# Reshaping a minibinder against a YchJ family protein

The target is a YchJ family protein from Dyadobacter, or possibly one domain of it. Its site combines a helical surface with neighbouring strands and the end of the chain.

Target sequence: MGKKCYCGQLKPFSACCASYIRGELLAESPEILMRSRYSAYVTGAIEYLVQTTAPELQGALNIVEIQKWARENTWKMLEVLSAEGNEVEFKAHYRDRNGKLVVHHERSRFIYEAGRWFYQDGDFY

Starting binder, a 66-residue helical miniprotein: NLLKKILAQLASNPLGRAMMKYLEKMAKKDPKVKKEYEEFLKELEKQPKKSMKILVDFYRKIKKRQ

All structures and binding effects here are computed predictions, not experimental findings.

The target's helical side presents Leu57, Ala60 and Trp69, while its final stretch carries the acidic Asp121 and Asp123 and the aromatic Phe124 and Tyr125. Each round makes two substitutions in the template, the best binder so far, and compares the variant with it.

## Round 1: Met52Val and Lys53Arg

Under Met52Val and Lys53Arg, predicted affinity for the target drops sharply. In the template, both residues project from helix 4 against target Asp121, and Met52 also reaches target Phe124. The variant cannot be placed reliably, so its contacts are unknown. Arginine keeps the charge, but valine is shorter than methionine and less suited to a helix, which may be the costlier change.

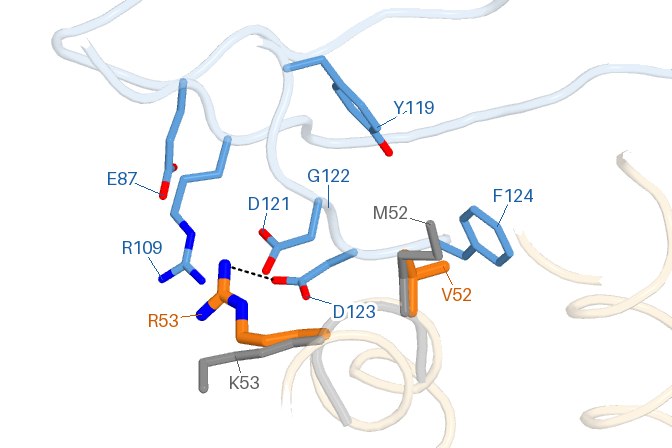
Met52Val and Lys53Arg near target Asp121 and Phe124, with old side chains gray, new ones orange and target residues blue. Throughout, dashed lines are the polar contacts of just the one model drawn; the text follows the consensus of the predictions, so the two can differ.

## Round 2: Pro14Val and Ser51Tyr

For the Pro14Val and Ser51Tyr variant, modelled binding deteriorates greatly. Binder Pro14, early in helix 2, nestles against target Tyr41, Ile66 and Trp69, while Ser51 only grazes target Phe124. No dependable complex emerges. Losing proline's rigid ring could spoil the fit, or the bulky tyrosine could crowd the interface.

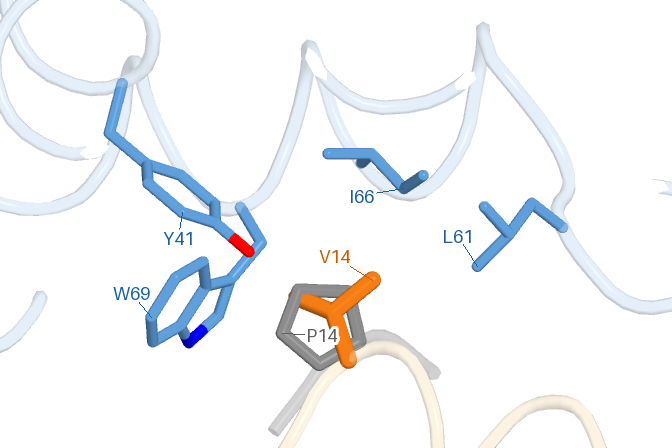
Pro14Val beside target Tyr41, Ile66 and Trp69.

## Round 3: Leu15Tyr and Val56Leu

Bearing Leu15Tyr and Val56Leu, the binder is expected to bind much less strongly. Its Leu15 sits among target Thr53, Leu57, Leu61 and Tyr119, and its Val56 also meets that Leu57. The variant's placement is uncertain, but enlarging both side chains plausibly overfills this largely hydrophobic patch.

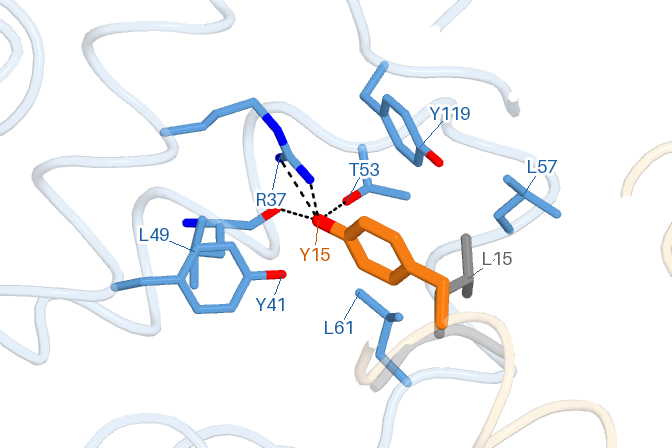
Leu15Tyr among target Thr53, Leu57, Leu61 and Tyr119.

## Round 4: Gln9Phe and Leu15Ile

The Gln9Phe and Leu15Ile variant shows a large predicted affinity loss. Binder Gln9, in helix 1, rests on target Phe124 and hydrogen-bonds to the backbone of target Tyr125, a bond that phenylalanine's side chain cannot make. Isoleucine keeps leucine's size but branches closer to the backbone. Without a trustworthy pose, either change remains a possible cause.

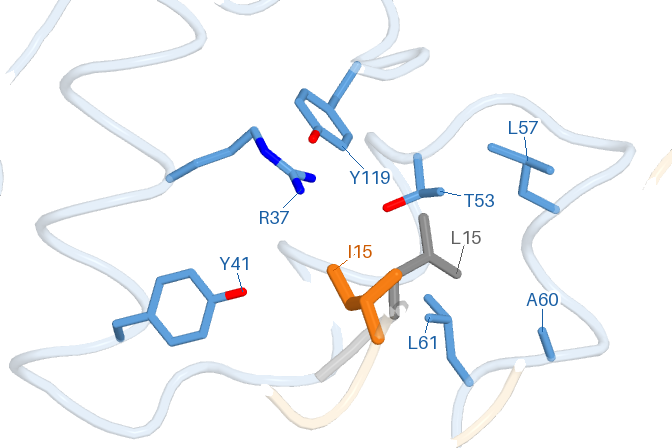
Leu15Ile near target Leu57, Leu61 and Tyr119.

## Round 5: Lys21Leu and Lys53Glu

Under Lys21Leu and Lys53Glu, computed affinity goes down. The first substitution removes the charge behind a salt bridge from helix 2 to target Glu65. The second puts a negative charge where lysine lay against target Asp121. Both look electrostatically unfavourable, though the model settles on no clear arrangement to confirm this.

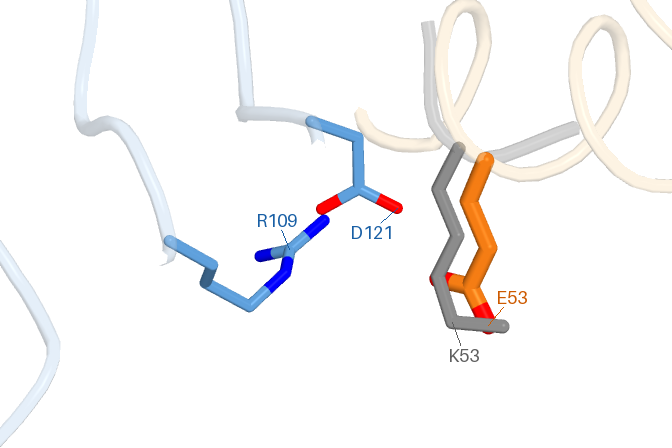
Lys53Glu near target Arg109 and Asp121.

## Round 6: Ala18Arg and Arg60Glu

For the Ala18Arg and Arg60Glu variant, predicted binding deteriorates severely. Binder Ala18 lies against target Ala60, where arginine may not fit. Binder Arg60 forms a salt bridge with target Glu56, which glutamate would be expected to repel. These remain inferences, since the variant has no reliable pose. The starting design is still the template.

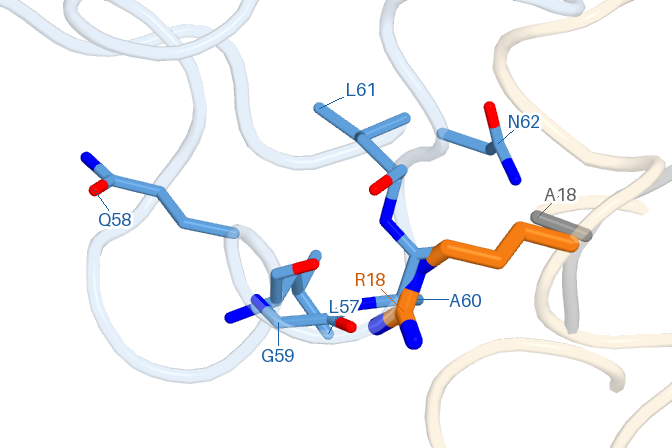
Ala18Arg near target Ala60 and Leu61, with the variant laid onto the earlier design's pose.

## Round 7: Ser12Arg and Lys49Val

Bearing Ser12Arg and Lys49Val, the binder is predicted to bind far more strongly. Ser12, in helix 1, only skims the target, whereas arginine reaches target Val102. In the loop before helix 4, Val49 keeps lysine's backbone hydrogen bond to target Phe124 and its contact with target Tyr125, and adds contact with target Asp123.

Valine favours an extended backbone, so it may steady this strand-like pairing. The two contributions cannot be separated, and both substitutions enter the template.

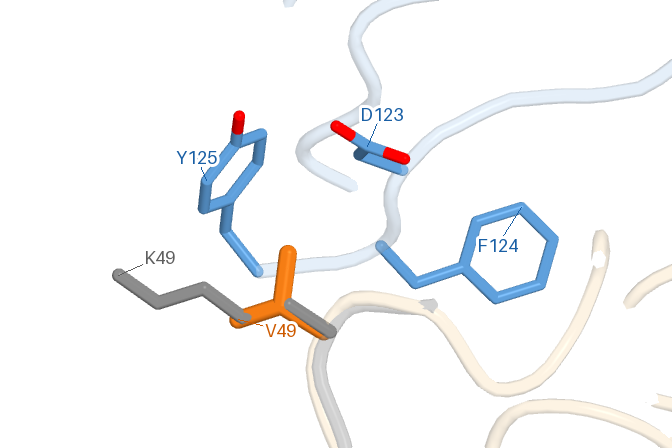
Lys49Val beside target Asp123, Phe124 and Tyr125.

## Round 8: Tyr37Phe and Met52Phe

The Tyr37Phe and Met52Phe variant gives a predicted affinity gain. Binder position 37, in helix 3, makes no lasting target contact with either residue. Phe52 keeps methionine's contacts with target Asp121 and Phe124 and extends to target Tyr119, suggesting that a broad ring suits this aromatic surface.

Elsewhere, binder Arg12 and Asn13 engage target Trp69, while binder Leu15 loses touch with target Leu57 and Tyr119. Both substitutions are carried forward.

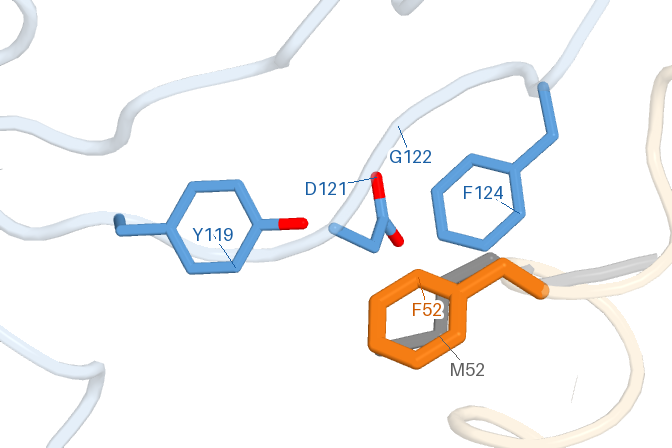
Met52Phe against target Tyr119, Asp121 and Phe124.

## Round 9: Lys50Asn and Phe52Met

Under Lys50Asn and Phe52Met, modelled affinity falls steeply. In the binder's loop, Asn50 trades lysine's salt bridge with target Asp123 for a hydrogen bond, although it also removes a positive charge near target Arg109. Met52 gives up the ring's contact with target Tyr119. Either loss could matter, and the template stays as it is.

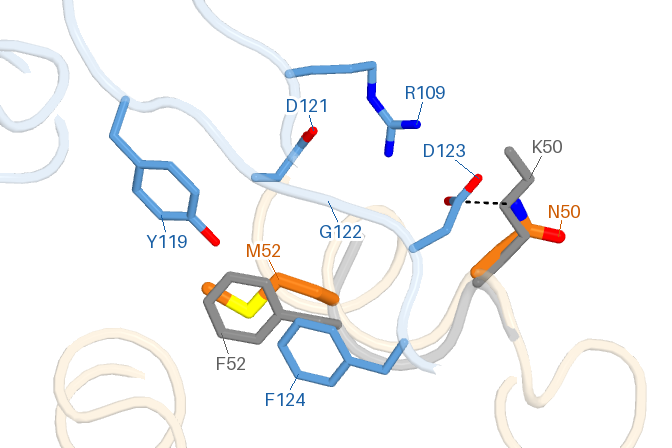
Lys50Asn and Phe52Met near target Arg109, Tyr119, Asp123 and Phe124.

## Round 10: Gln9Asn and Lys53Asp

For the Gln9Asn and Lys53Asp variant, computed binding deteriorates greatly. The shorter Asn9 loses the hydrogen bond to target Tyr125 and only brushes target Phe124. Asp53 gains a salt bridge with target Arg109 and a hydrogen bond to the backbone of target Gly122, but sits close to target Asp121 and Asp123. Repulsion there, or the lost reach at position 9, may outweigh the new bonds.

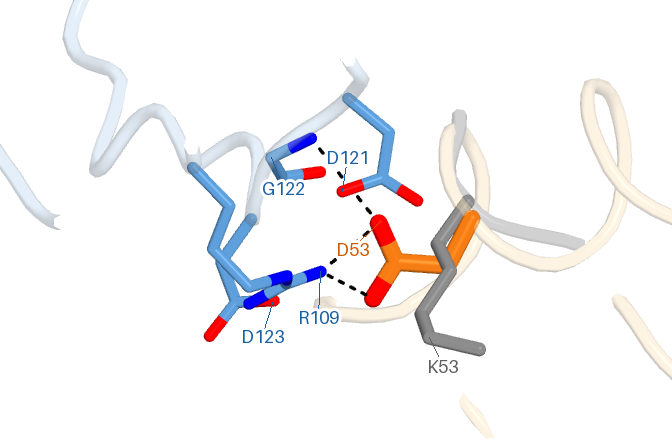
Lys53Asp among target Arg109, Asp121, Gly122 and Asp123.

## Round 11: Lys53Leu and Arg60Lys

Bearing Lys53Leu and Arg60Lys, the binder is expected to bind with essentially unchanged strength. Leu53 largely withdraws from target Arg109 and Asp121. Lys60 preserves the salt bridge with target Glu56 and also leans on target Leu57. Position 53 thus seems able to do without a positive charge, and position 60 to accept either basic residue. Neither substitution is kept.

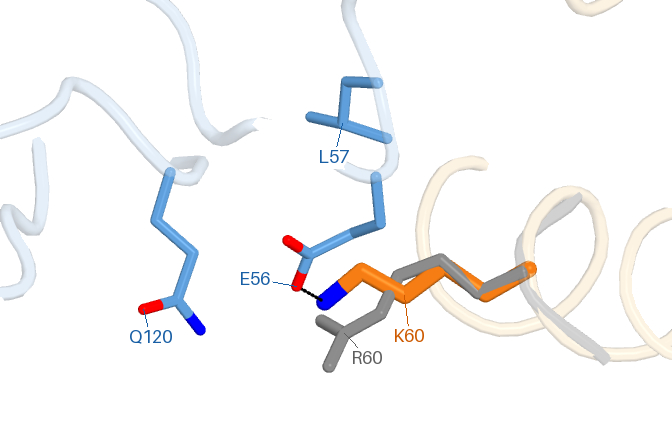
Arg60Lys beside target Glu56 and Leu57.

## Round 12: Asn13Val and Arg17Phe

The Asn13Val and Arg17Phe variant is roughly at parity in predicted affinity. In the binder's first loop, Val13 touches target Phe124, whereas asparagine touched target Trp69. Arg17 has only marginal contact with target Glu65 and Trp69, and Phe17 finds no steady partner. Extra hydrophobicity apparently brings little here, so the template is unchanged.

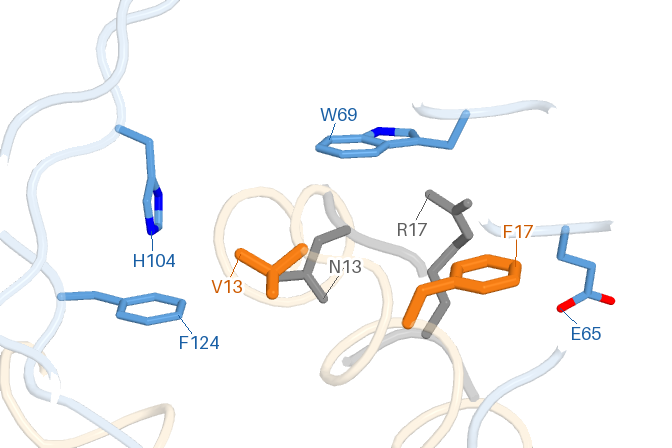
Asn13Val and Arg17Phe near target Glu65, Trp69 and Phe124.

## Round 13: Leu15Ala and Val49Ala

Under Leu15Ala and Val49Ala, predicted affinity goes down. Ala15 scarcely reaches target Leu61, on which leucine rested. Ala49 retains the backbone bond to target Phe124 and the contact with target Tyr125, but loses target Asp123. Binder Met19 gains contact with target Ala60, evidently too little to offset trimming both side chains.

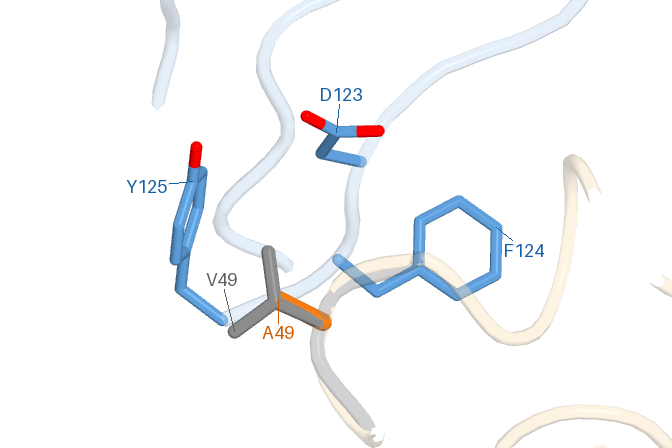
Val49Ala beside target Asp123, Phe124 and Tyr125.

## Round 14: Val49Lys and Phe52Met

For the Val49Lys and Phe52Met variant, modelled binding deteriorates sharply. Both binder positions revert to their starting residues, with Lys49 losing contact with target Asp123 and Met52 with target Tyr119. Arg12 and Phe37 remain in the binder but cannot sustain the template's performance, which points to Val49, Phe52 or both as important.

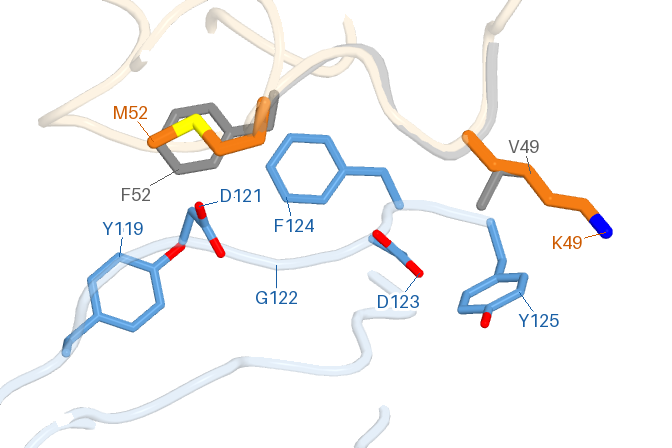
Val49Lys and Phe52Met along target Tyr119, Asp123, Phe124 and Tyr125.

## Round 15: Pro48Phe and Val49Met

Bearing Pro48Phe and Val49Met, the binder is predicted to bind far less strongly. Phe48, like proline, only grazes target Phe124. Met49 keeps the backbone bond but misses target Asp123, as lysine and alanine do, so hydrophobicity alone seems insufficient. Replacing proline may also loosen the binder's loop.

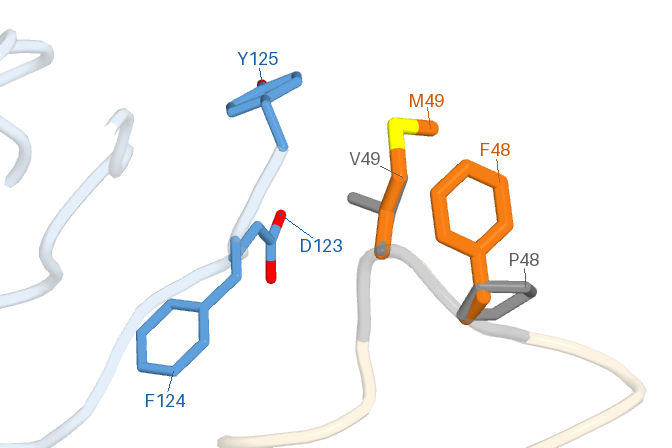
Pro48Phe and Val49Met near target Asp123, Phe124 and Tyr125.

## Round 16: Leu15Ile and Pro48Met

The Leu15Ile and Pro48Met variant shows a large computed affinity loss. Ile15 still meets target Leu61, Met48 stays at the fringe of target Phe124, and binder Met19 and Tyr59 even gain interactions with target Ala60. The contacts do not explain the result. Isoleucine may fit helix 2 less well, or the loop may depend on proline's rigidity.

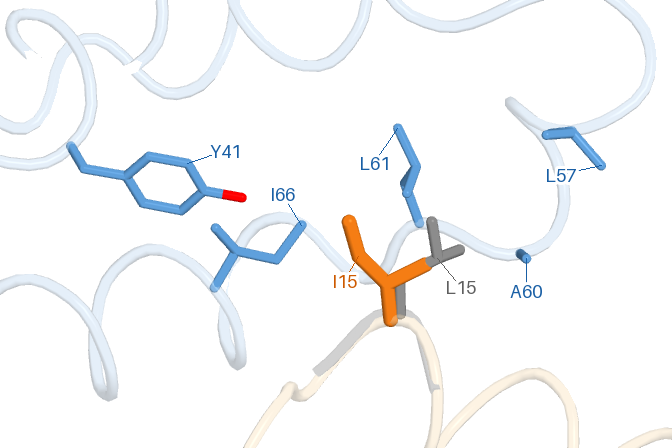
Leu15Ile near target Leu57, Ala60 and Leu61.

## Round 17: Gly16Ala and Met19Leu

Under Gly16Ala and Met19Leu, predicted affinity goes up. Neither glycine nor alanine at binder position 16 makes steady target contact. Met19 skims target Leu57 and Ala60, and Leu19 only the latter. Alanine favours helices more than glycine does, so a firmer helix 2 is a plausible cause.

Binder Asn13 now hydrogen-bonds to target Tyr119, and binder Pro14 regains target Tyr41. The same shifts accompany the losses in rounds 9 and 14, however, so they cannot alone explain the gain. Both substitutions are kept.

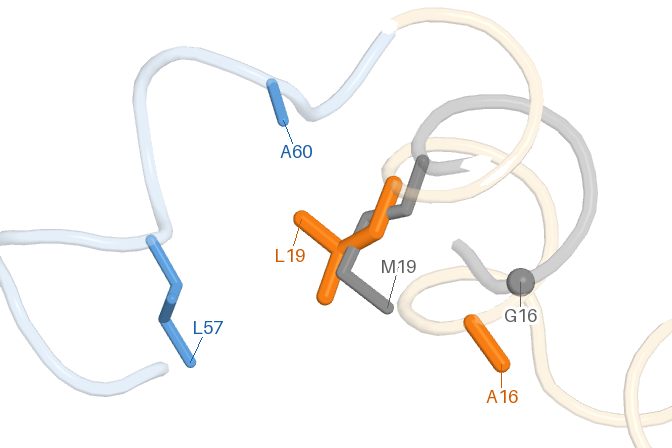
Gly16Ala and Met19Leu near target Leu57 and Ala60.

## The resulting design

The best design is the round 17 variant, carrying Ser12Arg, Gly16Ala, Met19Leu, Tyr37Phe, Lys49Val and Met52Phe. It is predicted to bind far better than the starting binder, and its interface is modelled with confidence.

Final sequence: NLLKKILAQLARNPLARALMKYLEKMAKKDPKVKKEFEEFLKELEKQPVKSFKILVDFYRKIKKRQ

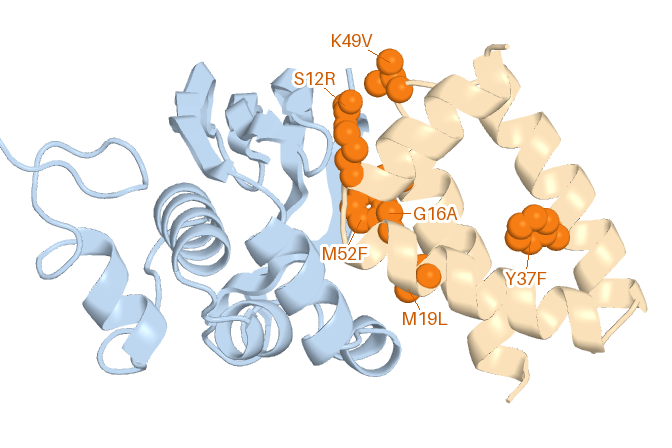
The whole final complex, with the target pale blue, the binder pale orange and side chains that differ from the start shown as orange spheres.

## What this target wants from a binder

Because substitutions come in pairs, preferences at single positions are inferences. Along the target's final stretch, the predictions favour a compact, branched valine at binder position 49, its backbone paired with target Phe124, and an aromatic ring at 52 spanning target Tyr119 and Phe124. Binder Gln9 supplies the reach to hydrogen-bond with target Tyr125, and Arg12 extends to target Val102.

On the helical side, they favour binder Pro14 against target Tyr41, Ile66 and Trp69, Leu15 in the patch around target Leu61, and a small residue at 18. Helix-friendly Ala16 and Leu19 appear to support this face. Positive side chains at binder positions 21, 50 and 60 complement target Glu65, Asp123 and Glu56, respectively.

The predictions argue against acidic residues at binder positions 53 and 60, against replacing Pro14, Leu15 or Pro48, and against adding bulk at 18, 51 or 56. Positions 13 and 17 appear more forgiving, as does a neutral leucine at 53.